The target is a MaoC-like domain-containing protein from Bhargavaea, possibly just one domain of it, and the binder is a nanobody.

Target sequence: MTMQQLMIPVTVTSRQIEEYGHASGDLNPLHMDPEAAKKEGYRDQIVHGLLMMGICWSRITETLGQKPERLSAKFKDIVYPDEQLLLELEVSSDGEGTGSLTGPDGTVKVALEFGHKGGNP

Starting nanobody: QVQLVESGGGLVQAGGTLKLSCAASGSISSFKIMAWYRQAPGKQRELVASITRLDYTFYADSVKGRFTISKDNAENTLYLRMNSLKPEDTAVYYCKAQRERGDGSIDYWGQGTQVTVSS

The predicted pose of the binder on its target:
């Protein structure tokens, strides 16, 4: 099985967070209000986990040429607006794969598994 | 384990150029990411630049356009070319290499090299 490796730059802006919050209905102040997030100990507002998953899904779909039938994510660290992230993908010829969304220092923010077959490992 | 040894630091006047080297005791081609950090007196250590196994690079805004990170897999060496140096660049510069291990990572750090930029 031959594995292809790809690296895709990703950045999420405050505008994208605002648009996602209103479209999804997830208006939690931690995402929508930087000052509310700072009172809870974060350095800025934080990106929705599902927004990150959606962005990763879109990039994986572009890579495969079709939506994967499954995508799972583990959220390992907080993503802030304007962080320069890197989506690293390992994809087999049959469309099965793994990925990670990492910061410039190598910290993993989101770990991903995807493919065409459903079911538990 | 892997040892990292920085060299190339020194005293230079503002506007000058330095090239830092980080020699690894083993192969660097397998590291997920290598990076340069710096720490000025009384400040936290900060990421300056990084380069991935597939040569994707990142630069901190404060150095973008002035610094260039590169590596030479045959010589097992990471480089940082620093042009147009400013007094604000004065710091101890550290080399880091990161290897994947399970679903985590292992970091290797050098001991640092001093860069001093006089006005």
């Amino acid at each position: 099985m031959t594995m292809q490796q790809l690296m895709i730059p990703v950045t999420v802006t405050s505008r994208q967070i605002e648009e996602y919050g209103h479209a999804s209905g997830d208006l939690n102040p931690l995402h929508m209000d930087p000052e509310a997030a700072k009172k809870e100990g974060y350095r800025d507002q934080i990106v929705h986990g599902l927004l990150m998953m959606g962005i990763c899904w879109s990039r994986i779909t572009e890579t495969l040429g079709q939506k994967p039938e499954r995508l799972s994510a583990k959220f390992k660290d907080i993503v802030y607006p304007d962080e320069q992230l890197l989506l690293e993908l390992e994809v087999s010829s049959d469309g099965e794969g793994t990925g990670s969304l990492t910061g410039p220092d190598g910290t993993v923010k989101v770990a991903l598994e995807f493919g065409h077959k459903g079911g538990n490992p | 384990q892997v040892q990292l040894v920085e060299s190339g630091g020194g005293l230079v006047q503002a506007g000058g150029t330095l090239k830092l080297s980080c020699a690894a005791s083993g192969s660097i081609s397998s590291f997920k990411i290598m990076a340069w950090y710096r720490q000025a007196p009384g400040k936290q250590r900060e990421l300056v630049a990084s380069i991935t196994r597939l040569d994707y690079t990142f630069y901190a805004d404060s150095v973008k356009g002035r610094f260039t990170i590169s590596k030479d897999n045959a010589e097992n060496t990471l480089y940082l070319r620093m042009n147009s140096l400013k007094p604000e660049d004065t710091a101890v510069y550290y080399c880091k290499a990161q290897r994947e291990r399970g679903d985590g990572s292992i970091d290797y750090w050098g001991q640092g090299t001093q860069v001093t930029v006089s006005s």

Numbering is sequential along each chain and follows no antibody scheme. The site on the target combines a strand surface, including Q5, M7, P9, L86 and E88, with loop residues, notably Q84 and the stretch from P104 to V108.

At the start, the nanobody's L54 and Y56 in CDR2 lie on the strands, while its I33, L47 and F58 rest against the loops. Its S50 and K96 hydrogen-bond to the backbone of target P104 and D105, respectively. All the structures and binding effects described here are computed predictions, and none has been measured. Each variant is made from the incumbent, the best design so far, and compared with it.

I'd call I33N neutral for predicted binding. The isoleucine in CDR1 sits against target G106, whereas asparagine only grazes target P104, D105 and G106. Binder Q98 picks up packing against G106, which may make up for the lighter touch. The starting design remains the incumbent.

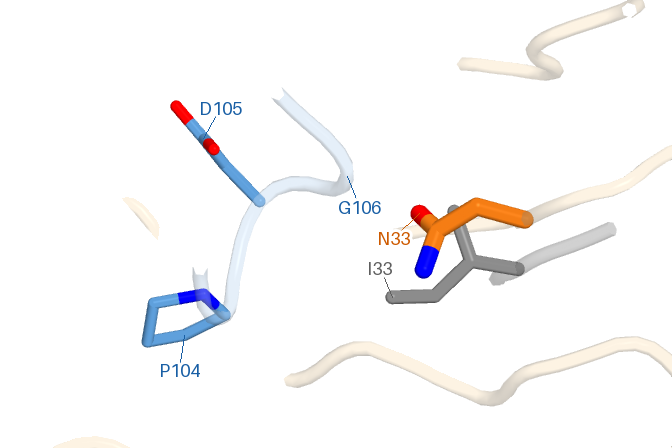
I33N beside target P104, D105 and G106, with the old side chain in gray, the new one in orange and target residues in blue. In every panel, a dashed line is a polar contact in that particular model; the text follows the consensus of the predictions, so the two can differ.

With E100K, predicted binding improves, and the variant becomes the incumbent. The CDR3 glutamate puts a negative charge near target E88. Lysine finds no lasting partner in this model, so relief of repulsion is a likely explanation. Changes elsewhere may contribute too: binder R53 hydrogen-bonds to target Q5, binder Q98 settles on target G106, and binder D103 forms a salt bridge with target K74.

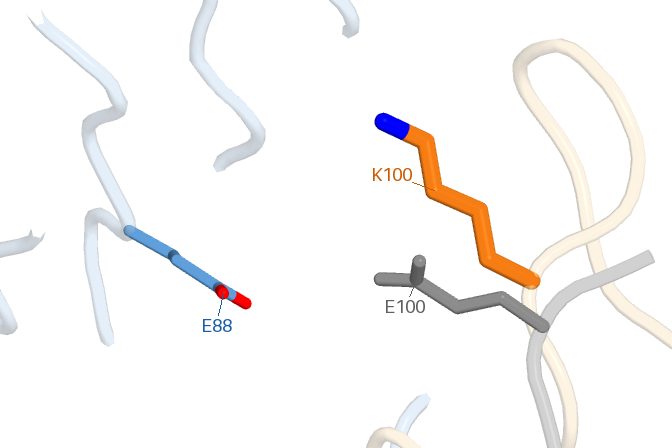
E100K beside target E88.

Applied to the incumbent, F58L strongly disfavors binding in the prediction. This CDR2 phenylalanine lies against target Q84 and P104, and with leucine the nanobody cannot be placed reliably on the target. An aromatic face stacks well on a proline ring, and I suspect that a smaller, branched side chain cannot reproduce the fit. F58 stays.

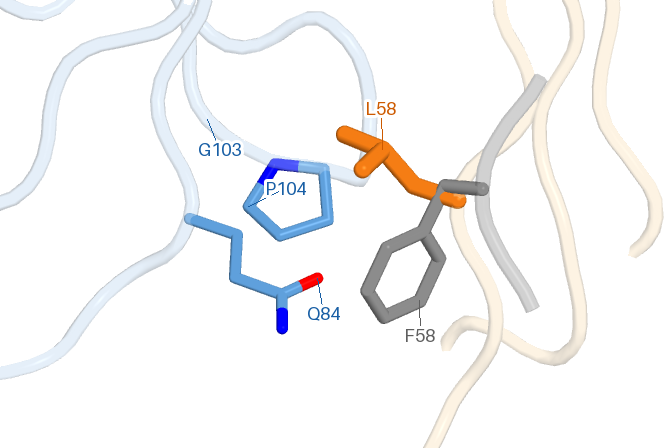
F58L with target Q84, G103 and P104.

Modelled engagement of the target falls sharply with Y56S, and the variant is dropped. The tyrosine covers a hydrophobic patch formed by target M7, P9 and L86, while serine scarcely reaches L86. Removing the ring probably leaves much of that patch uncovered, and a small hydroxyl side chain offers it little.

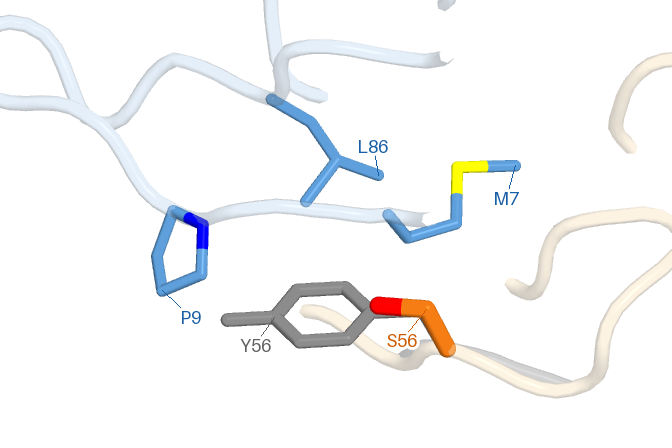
Y56S with target M7, P9 and L86.

I'd call Y56L a heavy loser for predicted binding, so the tyrosine stays. Where Y56 spreads over target M7, P9 and L86, the leucine variant yields no trustworthy docked arrangement, so I cannot describe its contacts. Hydrophobicity alone appears insufficient here, and the reach and flat shape of the ring probably matter.

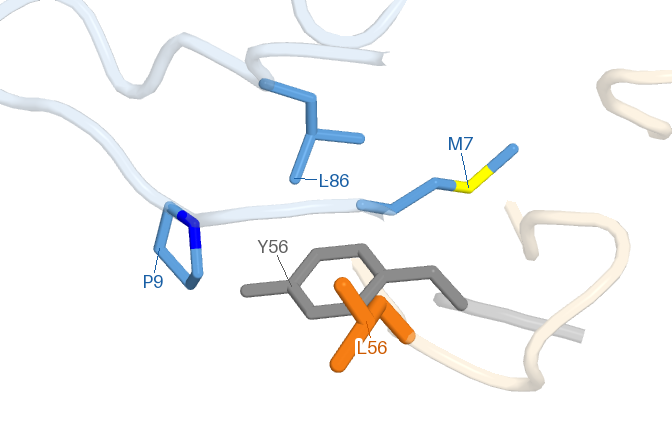
Y56L with target M7, P9 and L86.

With K32Y, predicted binding weakens. The CDR1 lysine hydrogen-bonds to the backbone of target G106; tyrosine instead lies against target M7, E88 and T102 and hydrogen-bonds to T102. Binder Q98 takes up a bond to the G106 backbone, and binder K100 gains a salt bridge with target E88 and a hydrogen bond to target S100. These apparently favorable contacts do not explain the loss. K32 is kept.

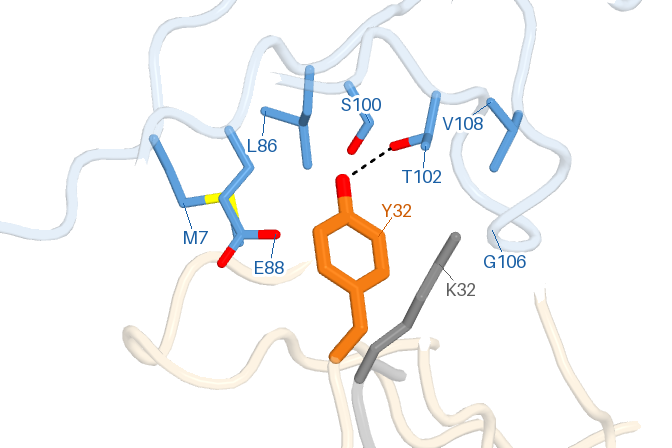
K32Y among target residues including M7, E88, T102 and G106.

Applied to the incumbent, S50D is expected to disfavor binding severely, and it is discarded. The CDR2 serine hydrogen-bonds to the backbone of target P104, whereas the aspartate variant has no dependable binding geometry. Aspartate normally cannot donate a side-chain hydrogen bond, and it would bring a negative charge near target D105. Either could account for the result.

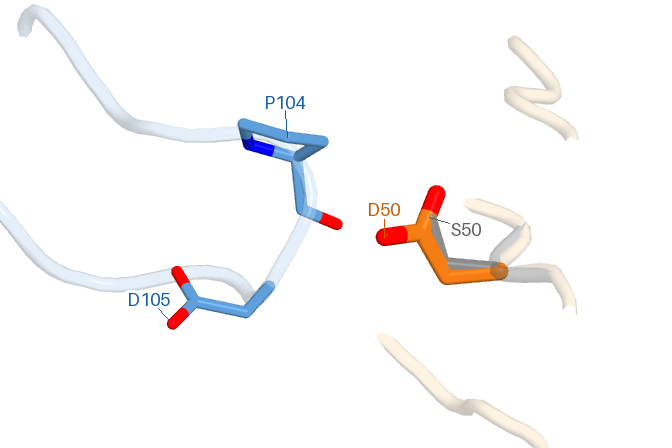
S50D, with the variant laid onto the earlier design's pose, beside target P104 and D105.

Predicted engagement of the target strengthens with I33L, which joins E100K in the incumbent. The packing partner of this CDR1 position shifts from target G106 to its neighbor D105. Leucine has the same size as isoleucine but branches farther from the backbone, so I read the gain as a better fit of shape against the loop.

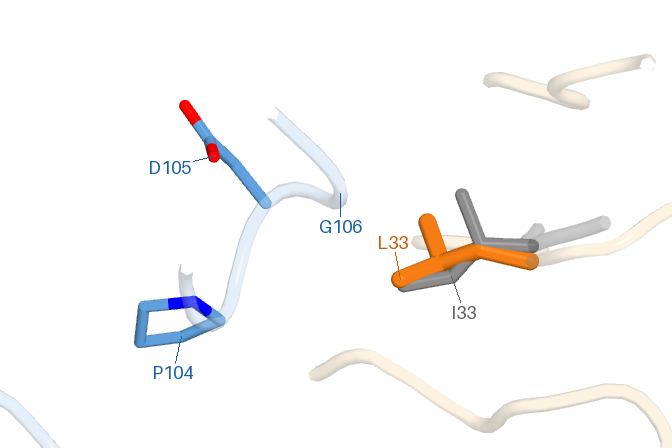
I33L beside target P104, D105 and G106.

I'd call Y56F neutral for computed binding, and the incumbent keeps its tyrosine. In the current model, Y56 hydrogen-bonds to the backbone of target M7 as well as covering target M7, P9 and L86. Phenylalanine loses the bond but preserves the packing. Taken with the serine and leucine results, this suggests that the ring does most of the work.

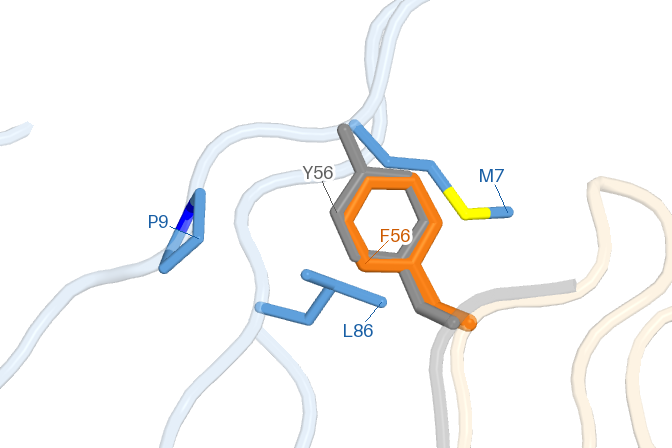
Y56F with target M7, P9 and L86.

With T52V, modelled binding weakens, so T52 stays. The CDR2 threonine rests on target M7, while valine contacts target L86 instead, and binder R53 loses its hydrogen bond to target Q5. Exchanging a hydroxyl for a methyl hardly changes the size, so the hydroxyl may help hold this part of CDR2 in position.

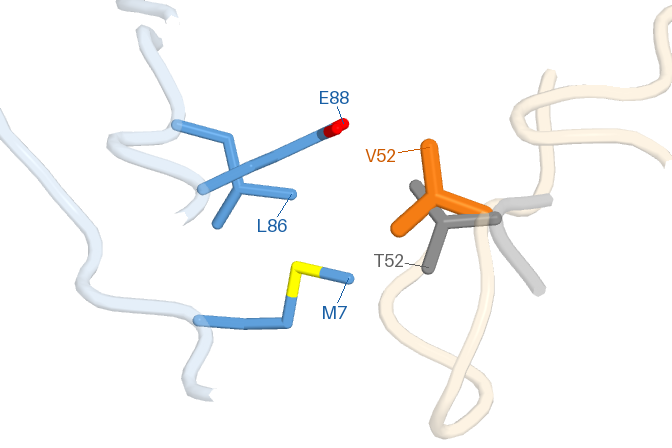
T52V with target M7, L86 and E88.

Applied to the incumbent, K96S greatly disfavors predicted binding and is not carried forward. The CDR3 lysine reaches the backbone of target D105, but serine makes no persistent contact. Binder Q98 gives up its packing on target G106 and bonds to the D105 backbone, while binder D103 loses its salt bridges with target K74 and K76. I infer that the lysine helps position CDR3 as a whole.

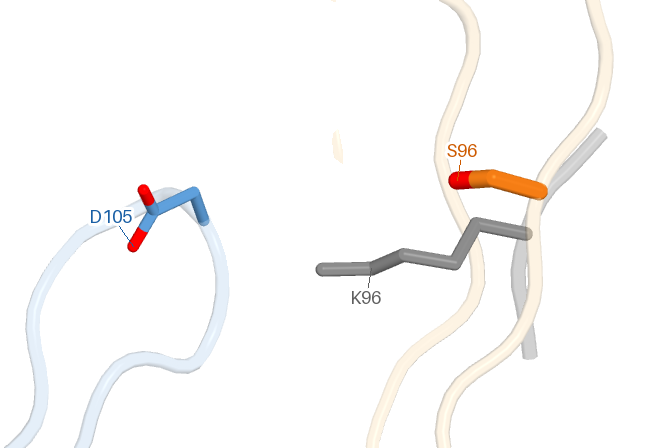
K96S beside target D105.

Computed engagement of the target is essentially unchanged by R53L, and the incumbent stands. The CDR2 arginine hydrogen-bonds to target Q5, whereas leucine merely brushes target Q5 and M7. Meanwhile, binder K32 gains a salt bridge with target E88, and binder L54 extends its packing to target L6. Those gains may offset the missing bond.

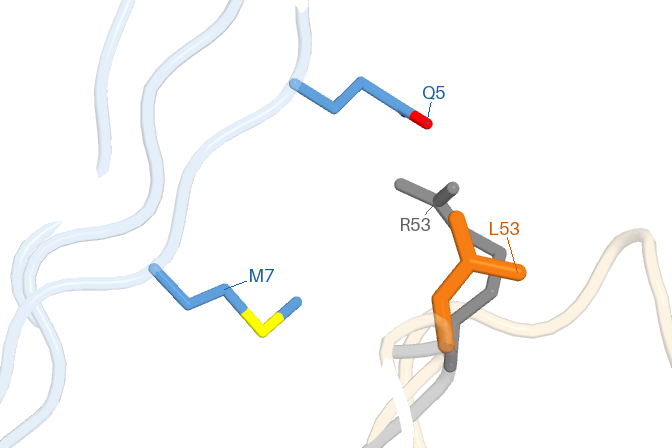
R53L with target Q5 and M7.

I'd call R53N a winner for predicted binding, and it enters the incumbent alongside I33L and E100K. Asparagine keeps a hydrogen bond to target Q5 with a shorter, neutral side chain. The gains seen with leucine also return, binder K32 pairing with target E88 and binder L54 reaching target L6. The advantage plausibly comes from gaining these without giving up the Q5 bond.

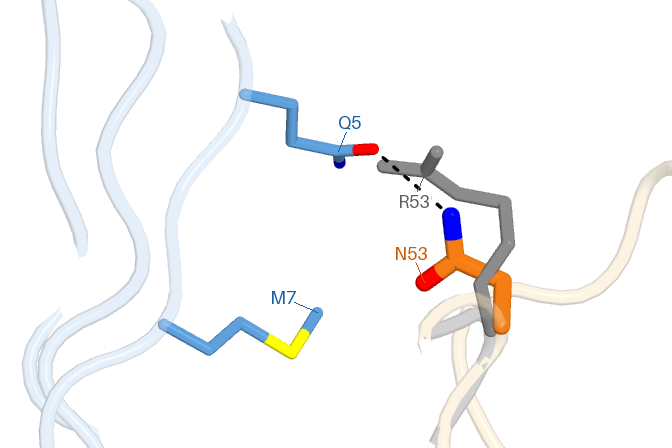
R53N with target Q5 and M7.

With Y56F on this new incumbent, predicted binding holds steady. Once again the bond to the backbone of target M7 disappears while the ring remains on target M7, P9 and L86. The hydroxyl looks dispensable in both backgrounds, but removing it brings no clear benefit, and tyrosine is retained.

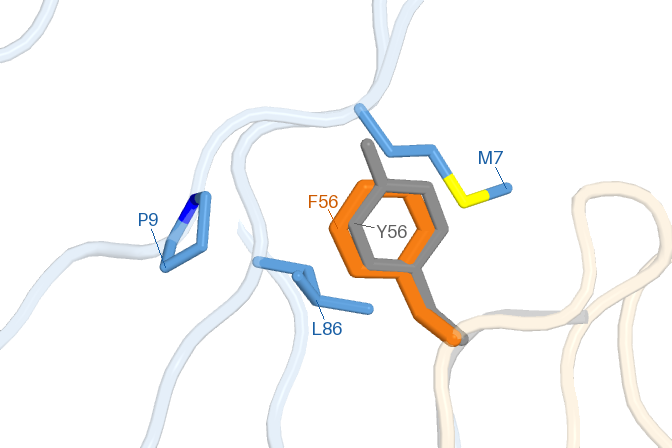
Y56F beside target M7, P9 and L86.

Applied to the incumbent, Y56E disfavors binding in the model and is set aside. Glutamate still lies against target M7 and L86, but loses both the contact with target P9 and the bond to the M7 backbone. Its methylenes may stand in for part of the ring, though a carboxylate is a poor match for this nonpolar surface.

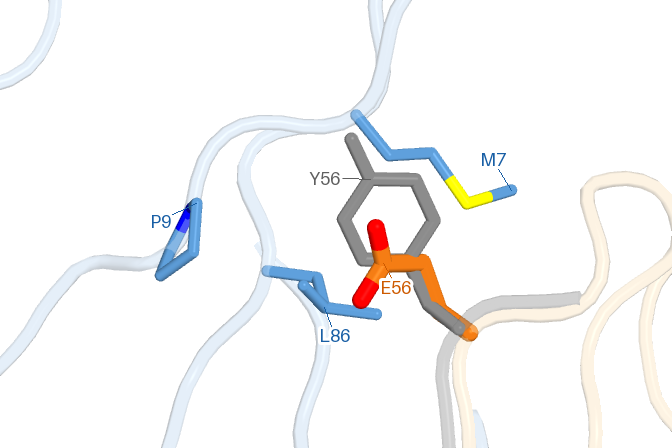
Y56E with target M7, P9 and L86.

Engagement of the target by the F31L variant is predicted to stay about the same. Neither phenylalanine nor leucine at this CDR1 position makes a sustained contact with the target, which probably explains the indifference. The incumbent keeps F31.

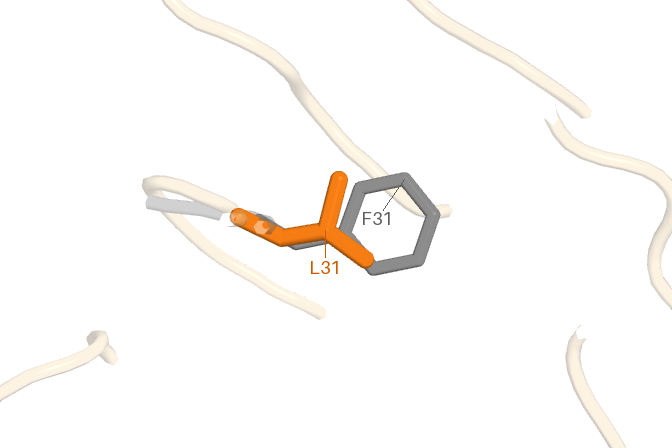
F31L, with no target residue close enough to be drawn.

I'd call F58L, now made on the current incumbent, a major loser for predicted binding. This time leucine can be placed, and it touches target Q84 and P104 just as phenylalanine does. The identity of the partners therefore does not explain the loss; my guess is that the flat ring covers them more closely. F58 stays.

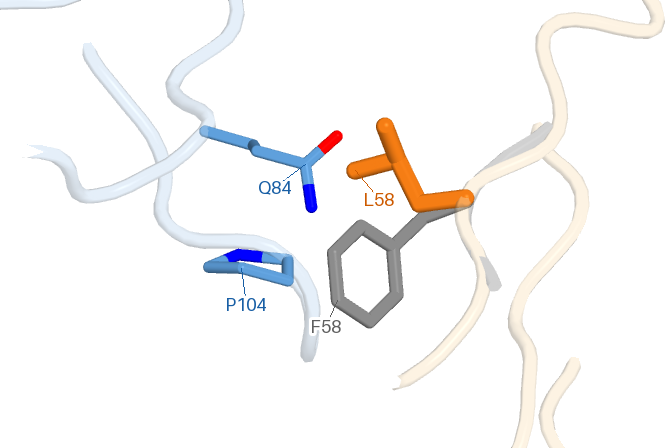
F58L with target Q84 and P104.

With L54I, predicted binding weakens, and leucine is kept. L54 lies along target Q5, L6 and M7, whereas isoleucine contacts only M7, and binder Y56 loses its bond to the M7 backbone. Since that bond seems dispensable in Y56F, I suspect the reduced packing along the strand matters more.

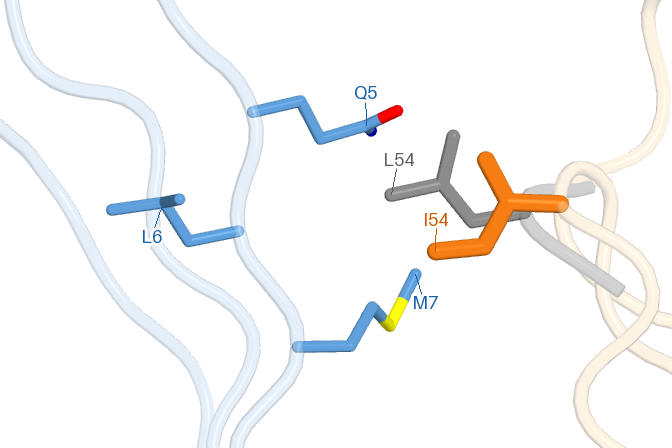
L54I with target Q5, L6 and M7.

The best design overall carries I33L, R53N and E100K. It is predicted to bind far better than the start, and its interface is modelled with confidence. In this complex, binder K100 also forms a salt bridge with target E90.

Final nanobody: QVQLVESGGGLVQAGGTLKLSCAASGSISSFKLMAWYRQAPGKQRELVASITNLDYTFYADSVKGRFTISKDNAENTLYLRMNSLKPEDTAVYYCKAQRKRGDGSIDYWGQGTQVTVSS

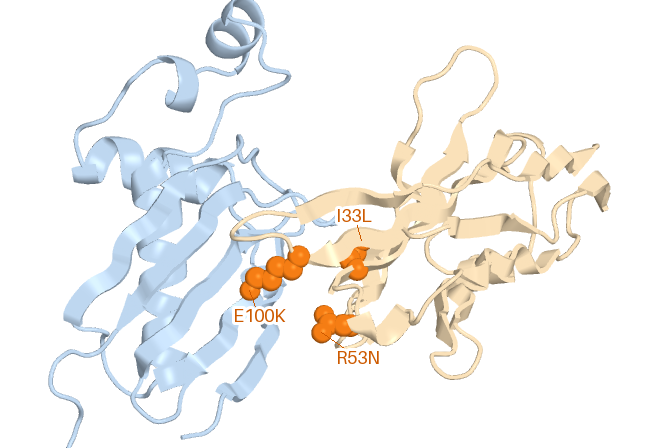
The whole final complex, with the target in pale blue, the binder in pale orange and the side chains changed by I33L, R53N and E100K as orange spheres.

For this target, the predictions favor aromatic rings at binder positions 56 and 58: tyrosine or phenylalanine over target M7, P9 and L86, and phenylalanine against target Q84 and P104. They also favor hydrogen-bond donors facing the backbone of the target loop, with the binder's small S50 at P104, its long K96 at D105 and its K32 at G106. Around this core, the binder does best with leucine rather than isoleucine at 33 and 54, threonine at 52, and a short, neutral amide at 53 facing target Q5. The preferred charges are complementary, with binder K32 and K100 facing target E88 and E90, and binder D103 facing target K74 and K76.

The replacements to avoid in the binder, by these predictions, are those that remove the ring at 56 or 58, shorten K96 to serine, put tyrosine at 32 or valine at 52, or place an acidic side chain at 50, 56 or 100.